# Antibody Fv designs against a DUF3795 domain-containing protein

The target was a DUF3795 domain-containing protein, or possibly one domain of it. Its binding site combined a helical stretch rich in histidine and aromatic residues with several neighbouring loops.

Target sequence: MEKSDIIDSIACCGLICRLCHLAGDCDGCRNTASKCSNHSDHWGGCYQRKCCRGRGIKGCWECGDFPCDKEMFDVTTHDLKIRACVRCIKEDGPERFVEYVLGNEKNGIRYGFRKDYDGLGSEEEVLRLLRIGKKNQ

Starting Fv: VH: EVQLLESGGGLVQPGGSLRLSCAASGFDVEYYGLSWVRQAPGKGLEWVSAIQALDDTTYYADSVKGRFTISRDNSKNTLYLQMNSLRAEDTAVYYCAKLDLFYIALDFWGQGTLVTVSS VL: DIVMTQSPDSLAVSLGERATINCKSSQSLLYSGNKINYLAWYQQKPGQPPKLLIYWSSYQASGVPDRFSGSGSGTDFTLTISSLQAEDVAVYYCQQSYVPPITFGQGTKVEIK

A model of the two together, with the target as the first chain:
């Protein structure tokens, strides 16, 4: 699997769909041929996807109004790692972000839903884990 | 903290009308799916209506279609259910609930408001 | 409309024992695009609104005790309470969100034996 395929699978909200806990074949919500994110369309669709499409941007890391606390970034219902990953992409670029995740996988730090980036105490802790690749002792 | 508070229930004669309100706090109603779910006395849950995030597309159960209208007022952060041509079988506690669009589940519910349709 | 059928309609379980509730849907709730089952479980205690317990058939909602677990795929789903506590006396509902309209099972009343 090419690194470019992984980068292209990054969702508008920053989740890496090719590495996602649920489906290894998901090409992400930015790919019009991909169907893995379409189920929410029965219910109005993903806010981040609709917002990015309406603004003509690739993802929330390109938004001039970021940071955002809407829907996927609402920490009362979703893990704070999601917006932290968008921060990482915005600050370090999508290629570097994927390099962090892949490098961390080799060191046993797992990406995915309710994996090692979830449940941390702050976005700063997520960014530290991404960039440094080990948890504080 | 997410809170939903329903109001506007009461006793109404068959053929009458009521408008239910659901005041929301802790989130902006514009950005989430919202639903009305009802429960007749001693019975189970029945989904009634929903409104989509942002574009206000609406859905109705067949049992209420044409008689009930869901709407929201973003400036008041409030969801409404306009109920017309009420029937005895509409007697129920009416809950409003927030639909999360990632999980596709009703993650927060109000306390409910009782509607009684009786002669 | 997807019909949701629960069994049993009621059950009585001794404190500390396992409670098992089954839910069957009239069509598959597994979305092939992401391999998620769009099935949720709710708890409704007497005089209270429903509370979300489980989403995506097997994932606990925030704040839900570990004794509650969900399993199953396709059309057959199970809610398990591994060690029943007094505060678990409630009616439990399964609910599909695979396609509109949202539909619920008829409910299962759980009581202490």
């Amino acid at each position: 699997m090419e690194k470019s395929d992984i980068i292209d699978s990054i969702a508008c909200c920053g989740l890496i769909c090719r590495l996602c806990h649920l489906a290894g074949d998901c090409d992400g919500c930015r790919n019009t041929a991909s169907k893995c994110s379409n189920h929410s369309d029965h219910w109005g669709g993903c806010y981040q996807r609709k917002c990015c499409r309406g603004r003509g941007i690739k993802g929330c890391w390109e938004c001039g109004d970021f940071p955002c606390d809407k829907e996927m970034f609402d920490v009362t219902t979703h893990d704070l790692k999601i917006r932290a990953c968008v921060r990482c992409i915005k600050e370090d670029g999508p290629e570097r972000f994927v390099e962090y995740v892949l490098g961390n996988e080799k060191n046993g730090i797992r990406y995915g839903f309710r994996k090692d980036y979830d449940g941390l105490g702050s976005e700063e802790e997520v960014l530290r884990l991404l960039r440094i690749g080990k948890k504080n002792q | 903290e997410v809170q939903l508070l329903e109001s506007g229930g009461g006793l109404v004669q068959p053929g009458g009308s009521l408008r239910l309100s659901c005041a929301a706090s802790g989130f902006d109603v514009e950005y989430y799916g919202l639903s009305w779910v009802r429960q007749a006395p001693g019975k189970g849950l029945e989904w009634v209506s929903a409104i989509q995030a942002l574009d206000d597309t609406t859905y109705y159960a067949d049992s209420v279609k044409g008689r009930f209208t869901i709407s929201r007022d973003n400036s008041k952060n409030t969801l409404y259910l306009q109920m017309n041509s009420l029937r005895a079988e509409d007697t129920a506690v009416y809950y409003c609930a927030k639909l999360d669009l990632f999980y596709i589940a009703l993650d927060f519910w109000g306390q409910g408001t009782l509607v009684t349709v009786s002669s | 409309d997807i019909v949701m059928t629960q069994s049993p309609d009621s059950l009585a379980v001794s404190l500390g024992e396992r409670a098992t509730i089954n839910c069957k849907s009239s069509q598959s709730l597994l979305y092939s695009g992401n391999k998620i089952n769009y099935l949720a479980w709710y708890q409704q205690k007497p005089g209270q609104p429903p509370k979300l317990l489980i989403y995506w058939s097997s994932y606990q909602a925030s704040g839900v005790p570990d004794r509650f677990s969900g399993s199953g795929s396709g059309t057959d789903f199970t809610l398990t309470i591994s060690s029943l506590q007094a505060e678990d006396v409630a009616v439990y509902y399964c609910q599909q969100s695979y396609v509109p309209p949202i539909t619920f099972g008829q409910g299962t009343k759980v009581e202490i034996k």

All structures and binding outcomes here were predicted, with no affinity measurements behind them. Binder residues are marked HC (heavy chain) or LC (light chain) and numbered sequentially along each chain; unmarked residues belong to the target. Each design was built on the baseline, the best design up to that point.

## HC Y to H at position 103, I to N at 104; LC K to L at 35, V to F at 99

In CDR-H3, HC Y103 hydrogen-bonded to the T77 backbone and lay against H78, while HC I104 contacted S40 and W43. LC K35 grazed L22, and LC V99 rested on H42. This design seemed, by prediction, to bind far less strongly than the baseline. No reliable pose emerged, though a polar asparagine may have been a poor partner for the W43 ring.

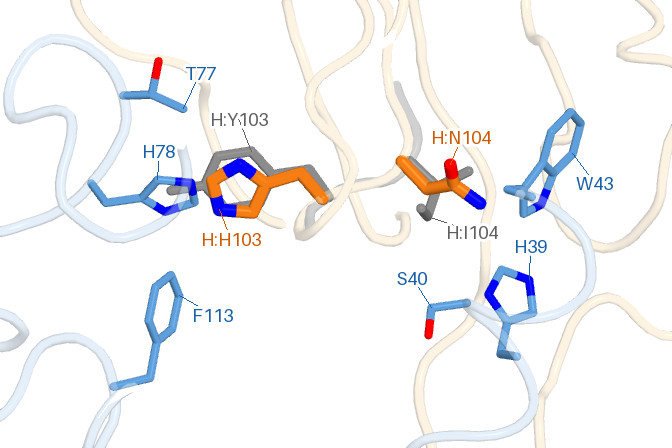
HC I to N at position 104 and Y to H at 103 near W43, T77 and H78, with old side chains gray, new ones orange and target residues blue. Dashes in these pictures mark polar contacts in a single prediction; the text goes by what most predictions agree on, which may be fewer bonds.

## HC F to L at position 108; LC I to N at 36

HC F108 only brushed T77, as LC I36 did L22. In silico, the pair lowered affinity. HC L108 had no lasting target contact, and LC N36 still brushed L22. Such marginal contacts did not explain the decline.

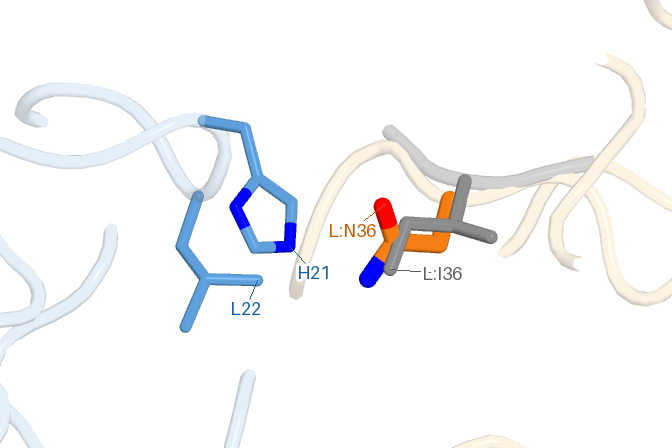
LC I to N at position 36 beside H21 and L22.

## HC Y to H at position 103; LC N to V at 34, Y to V at 59, I to W at 102

HC Y103 held T77 and H78, and LC N34 hydrogen-bonded to the C36 backbone. LC Y59 covered F113 and R114, and LC I102 touched W43. Against the baseline, this design likely lost heavily on binding.

HC H103 hardly reached H78, LC V34 touched C36 without a hydrogen bond, and LC V59 kept only F113. LC W102 stayed on W43. New bonds to N38, H39 and H42 apparently could not offset these losses and a looser hold by LC Y55 and LC W56 on the F113 loop.

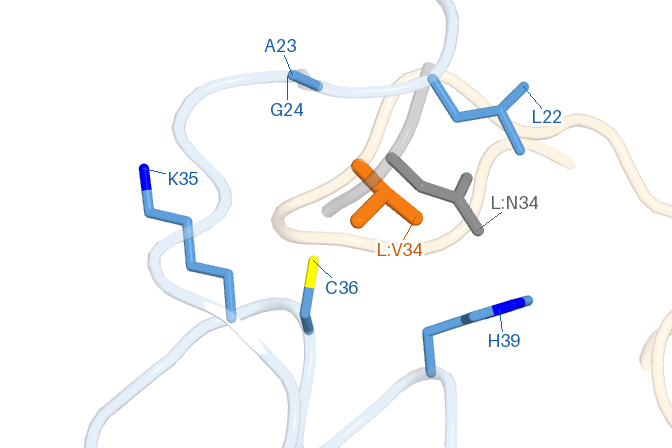
LC N to V at position 34 near A23, K35 and C36.

## HC A to P at position 53, F to H at 108; LC Y to L at 98, V to E at 99

HC A53 grazed K50, and HC F108 grazed T77. In CDR-L3, the LC Y98 backbone bonded to H39, and LC V99 rested on H42. The predictions suggested that this design bound more strongly, and it became the baseline.

HC P53 lightly touched Y47 and K50, and HC H108 remained near T77. LC L98 lost the H39 bond and skimmed W43, while LC E99 stayed on H42. HC Q52 gained a hydrogen bond to K50, and HC L54 reached C51. Proline may have steadied CDR-H2 against this helix, but no mutation was tested alone.

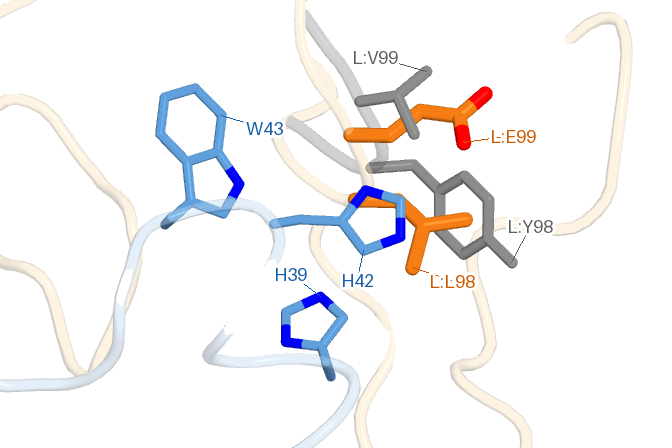
LC Y to L at position 98 and V to E at 99 near H39, H42 and W43.

## HC Y to F at position 103; LC L to S at 98

HC Y103 now hydrogen-bonded to both H78 and the T77 backbone, and packed against H78 and F113. LC L98 skimmed W43. Computed affinity fell. HC F103 lay against T77, H78 and F113 but made neither bond, and LC S98 only grazed H42 and W43. The missing hydroxyl was a plausible cause.

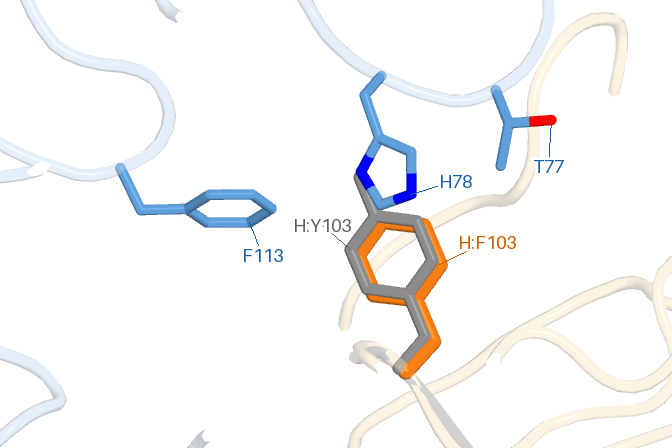
HC Y to F at position 103 among T77, H78 and F113.

## HC Y to H at position 32, F to K at 102, Y to F at 103; LC Y to N at 38

In CDR-H1, HC Y32 lay on E71 and hydrogen-bonded to its backbone and to D74. HC F102 contacted M72 and H78, beside HC Y103 on T77, H78 and F113. LC Y38 had no persistent contact. The baseline likely beat this design on binding by a wide margin. Its pose was too uncertain to read, but placing a lysine charge against M72 could have been costly.

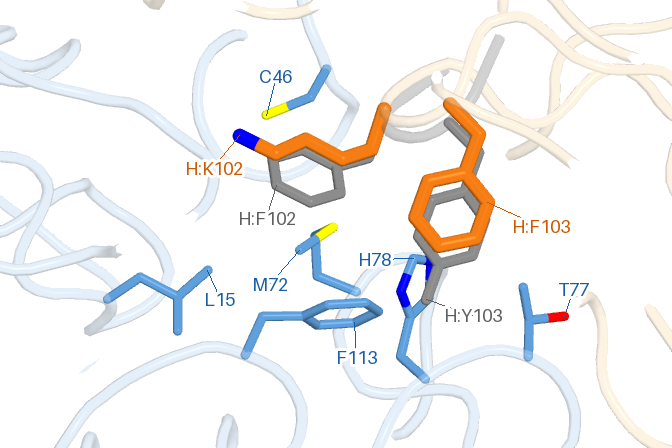
HC F to K at position 102 and Y to F at 103 near M72, T77, H78 and F113.

## HC Y to W at position 32, P to D at 53, F to L at 102; LC P to I at 100

HC Y32 engaged E71 and D74, HC P53 grazed Y47 and K50, and HC F102 sat on M72 and H78. LC P100 lay against W43. As modelled, this variant appeared to bind much more weakly than the baseline and had no dependable pose. Removing both prolines may have loosened the loops, and the aromatic swaps may have fitted poorly.

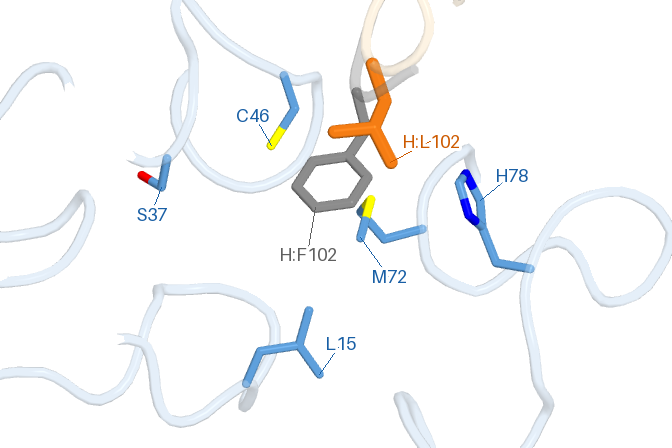
HC F to L at position 102 near L15, M72 and H78.

## HC L to N at position 101, I to L at 104; LC G to S at 33, S to L at 97

The backbones of HC L101 and LC S97 bonded to E71 and W43, respectively. HC I104 contacted H39 and W43, and LC G33 skirted A23, K35 and C36. In silico, these mutations reduced affinity.

Both backbone bonds survived. HC N101 added contacts with H42 and G45, HC L104 traded H39 for H42, and LC S33 met C36. CDR-H2 gained contacts around W43, but LC Y31 lost its bond to the K35 backbone. That loss may have outweighed the gains, though the contacts gave no clear answer.

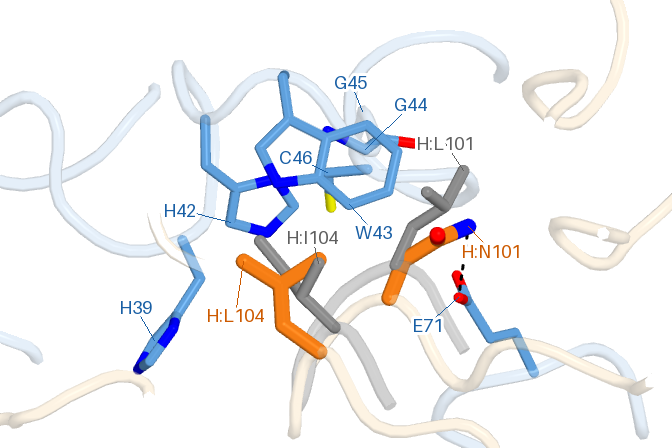
HC L to N at position 101 and I to L at 104 near H39, H42, W43 and E71.

## HC D to N at position 100; LC Y to H at 31

HC D100 hydrogen-bonded to H78. In CDR-L1, LC Y31 bonded to the K35 backbone and leaned on K35 and N38. Against the baseline, the pair was a likely heavy loser on binding. HC N100 merely brushed T77 and H78, and LC H31 made no stable contact. A neutral amide probably held H78 less well than a carboxylate, while histidine seemed too short to replace tyrosine.

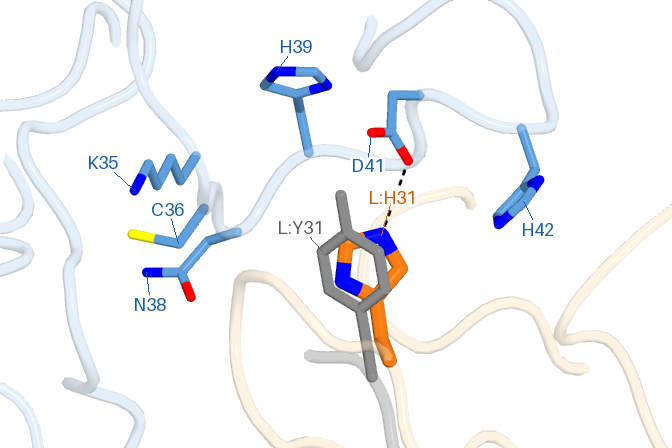
LC Y to H at position 31 near K35, C36 and N38.

## HC Y to F at position 32, F to G at 102; LC S to A at 32, N to D at 34

HC Y32 bonded to E71 and D74, and HC F102 covered M72 and H78. LC S32 had no regular partner, and LC N34 now touched A23. It seemed from the prediction that this design bound far less strongly. No trustworthy pose was found. Losing the tyrosine hydroxyl and the whole HC F102 side chain plausibly undermined the heavy chain's hold.

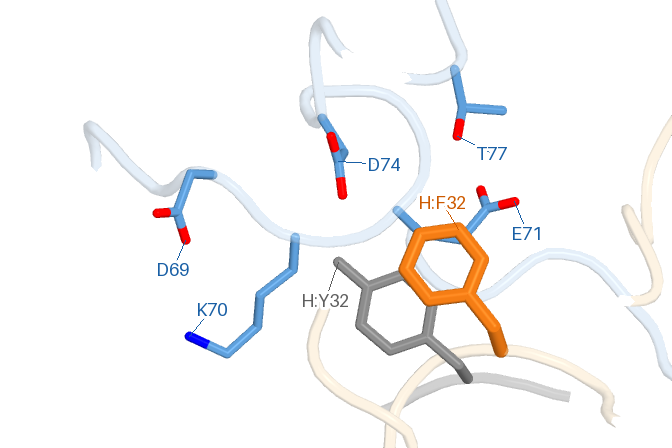
HC Y to F at position 32 near E71 and D74.

## HC Y to M at position 32; LC Y to S at 59

HC Y32 bonded to E71 and D74, while LC Y59 in CDR-L2 covered F113 and R114. Modelled affinity dropped sharply. HC M32 contacted K70 and E71 without hydrogen bonds, and LC S59 scarcely reached F113 or R114. HC Y103 gained packing on T77, but HC L54 left C51. Weakening two separate patches probably explained the result.

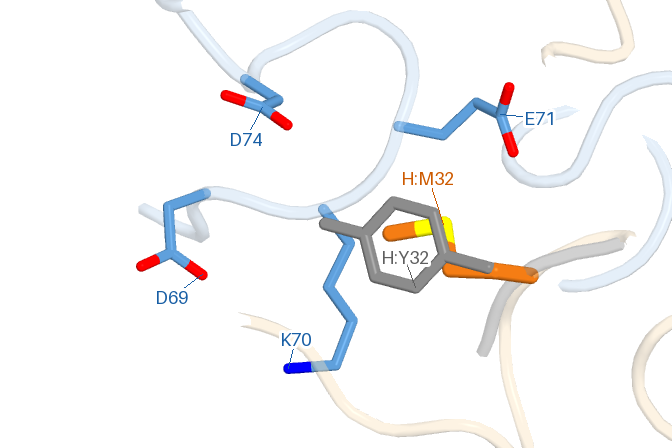
HC Y to M at position 32 near K70, E71 and D74.

## HC Y to T at position 32, P to F at 53, Y to M at 103, I to R at 104

HC Y32 and HC Y103 supplied hydrogen bonds to E71, D74, T77 and H78. HC P53 grazed Y47 and K50, and HC I104 sat against H39 and W43. This design likely fell far behind the baseline on binding, and its pose was unresolved. Both tyrosines were gone, and the bulkier phenylalanine and arginine may have crowded the interface.

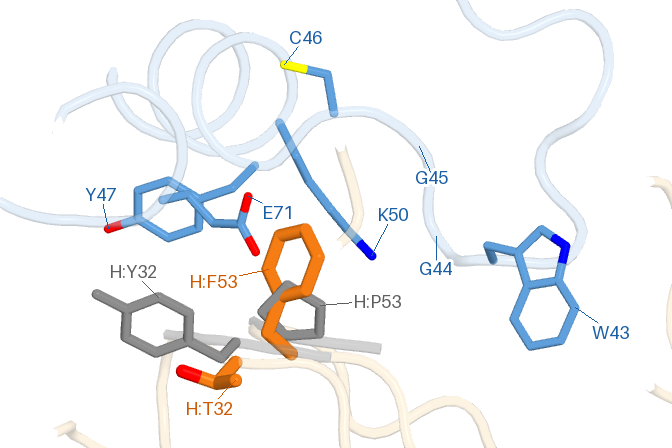
HC P to F at position 53 and Y to T at 32 near Y47, K50 and E71.

## HC L to M at position 34; LC Y to F at 55

HC L34 in CDR-H1 had no sustained target contact. LC Y55, a framework residue, lay on F113 and hydrogen-bonded to R114. This variant was predicted to bind more strongly and became the baseline.

HC M34 stayed off the target, and LC F55 kept F113 but lost the R114 bond, which was apparently dispensable. The mutated residues' contacts did not explain the gain; methionine may have helped indirectly by adjusting packing within the heavy chain.

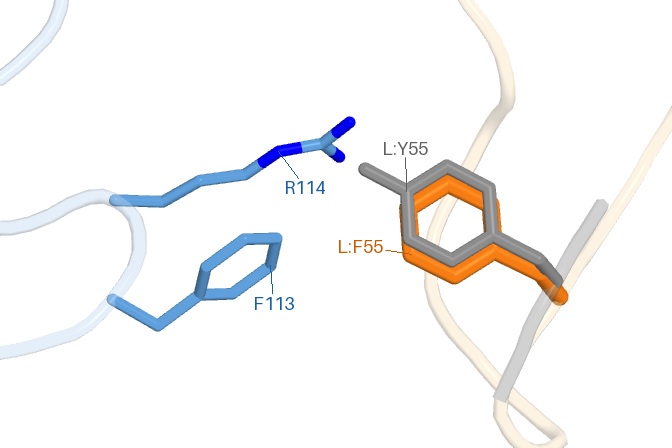
LC Y to F at position 55 beside F113 and R114.

## HC F to H at position 102; LC N to G at 34

HC F102 now reached L15 as well as M72 and H78. LC N34 touched A23 and bonded to the C36 backbone. In silico, affinity went down. HC H102 kept M72 and H78 but lost L15, LC G34 only grazed D25, and LC Y31 lost its K35 bond. Histidine probably suited the hydrophobic patch less well, and glycine may have slackened CDR-L1.

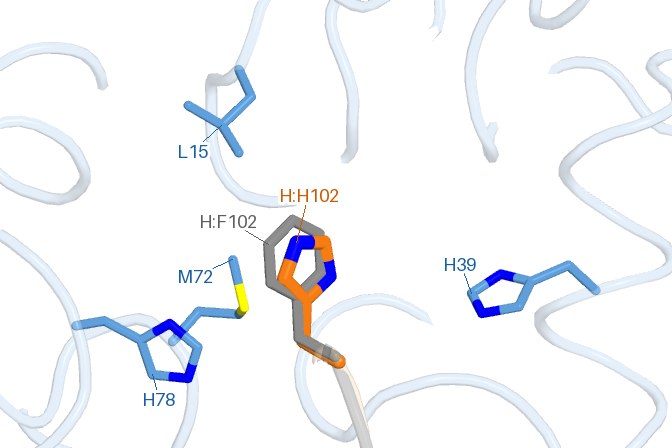
HC F to H at position 102 near L15, M72 and H78.

## LC Y to L at position 31, N to M at 34, F to Q at 55, S to Y at 97

LC Y31 lay along K35 to N38, D41 and H42, bonding to D41 and the K35 backbone. LC N34 held A23 and C36, LC F55 covered F113, and the LC S97 backbone bonded to W43. Against the baseline, this design likely lost a great deal of binding strength.

LC L31 retained only S37, and LC Q55 left F113, barely reaching R114. LC M34 and LC Y97 kept their partners but not their hydrogen bonds. HC Y103 and LC L98 also lost bonds, suggesting a wider shift that a new bond from LC G33 to D25 could not offset.

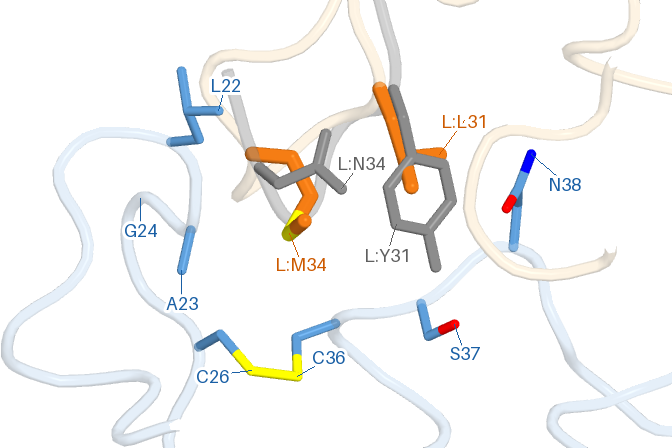
LC Y to L at position 31 and N to M at 34 near A23, C36, S37 and N38.

## The final design and what the target wants

The best design combined HC L to M at position 34, A to P at 53 and F to H at 108 with LC Y to F at 55, Y to L at 98 and V to E at 99. It was predicted to bind far more strongly than the start, with a confidently modelled interface.

Final Fv: VH: EVQLLESGGGLVQPGGSLRLSCAASGFDVEYYGMSWVRQAPGKGLEWVSAIQPLDDTTYYADSVKGRFTISRDNSKNTLYLQMNSLRAEDTAVYYCAKLDLFYIALDHWGQGTLVTVSS VL: DIVMTQSPDSLAVSLGERATINCKSSQSLLYSGNKINYLAWYQQKPGQPPKLLIFWSSYQASGVPDRFSGSGSGTDFTLTISSLQAEDVAVYYCQQSLEPPITFGQGTKVEIK

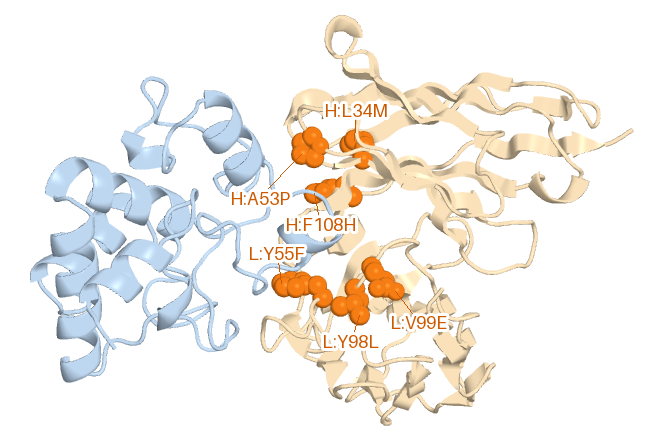
The whole final complex, with the target pale blue, the binder pale orange and side chains that differ from the start as orange spheres.

Because mutations always came in groups, preferences at single positions remained inferences. The predictions favored tyrosines that could both pack and hydrogen-bond: HC Y32 at E71 and D74, HC Y103 at T77 and H78, and LC Y31 at K35 and D41. They also favored keeping HC D100 for H78 and LC N34 for the C36 backbone.

Nonpolar and aromatic side chains suited the other patches: HC F102 on L15 and M72; HC I104, LC P100 and LC I102 around W43; and LC F55, LC W56 and LC Y59 on F113. At the helix bearing Y47 and K50, HC P53 and HC L54 supplied packing, HC Q52 a hydrogen bond and HC D55 a salt bridge.

Predicted gains came from designs that changed peripheral positions and left this core intact. The predictions argued against replacing those three hydrogen-bonding tyrosines, shortening LC Y59, or putting polar or charged side chains at HC positions 102 and 104.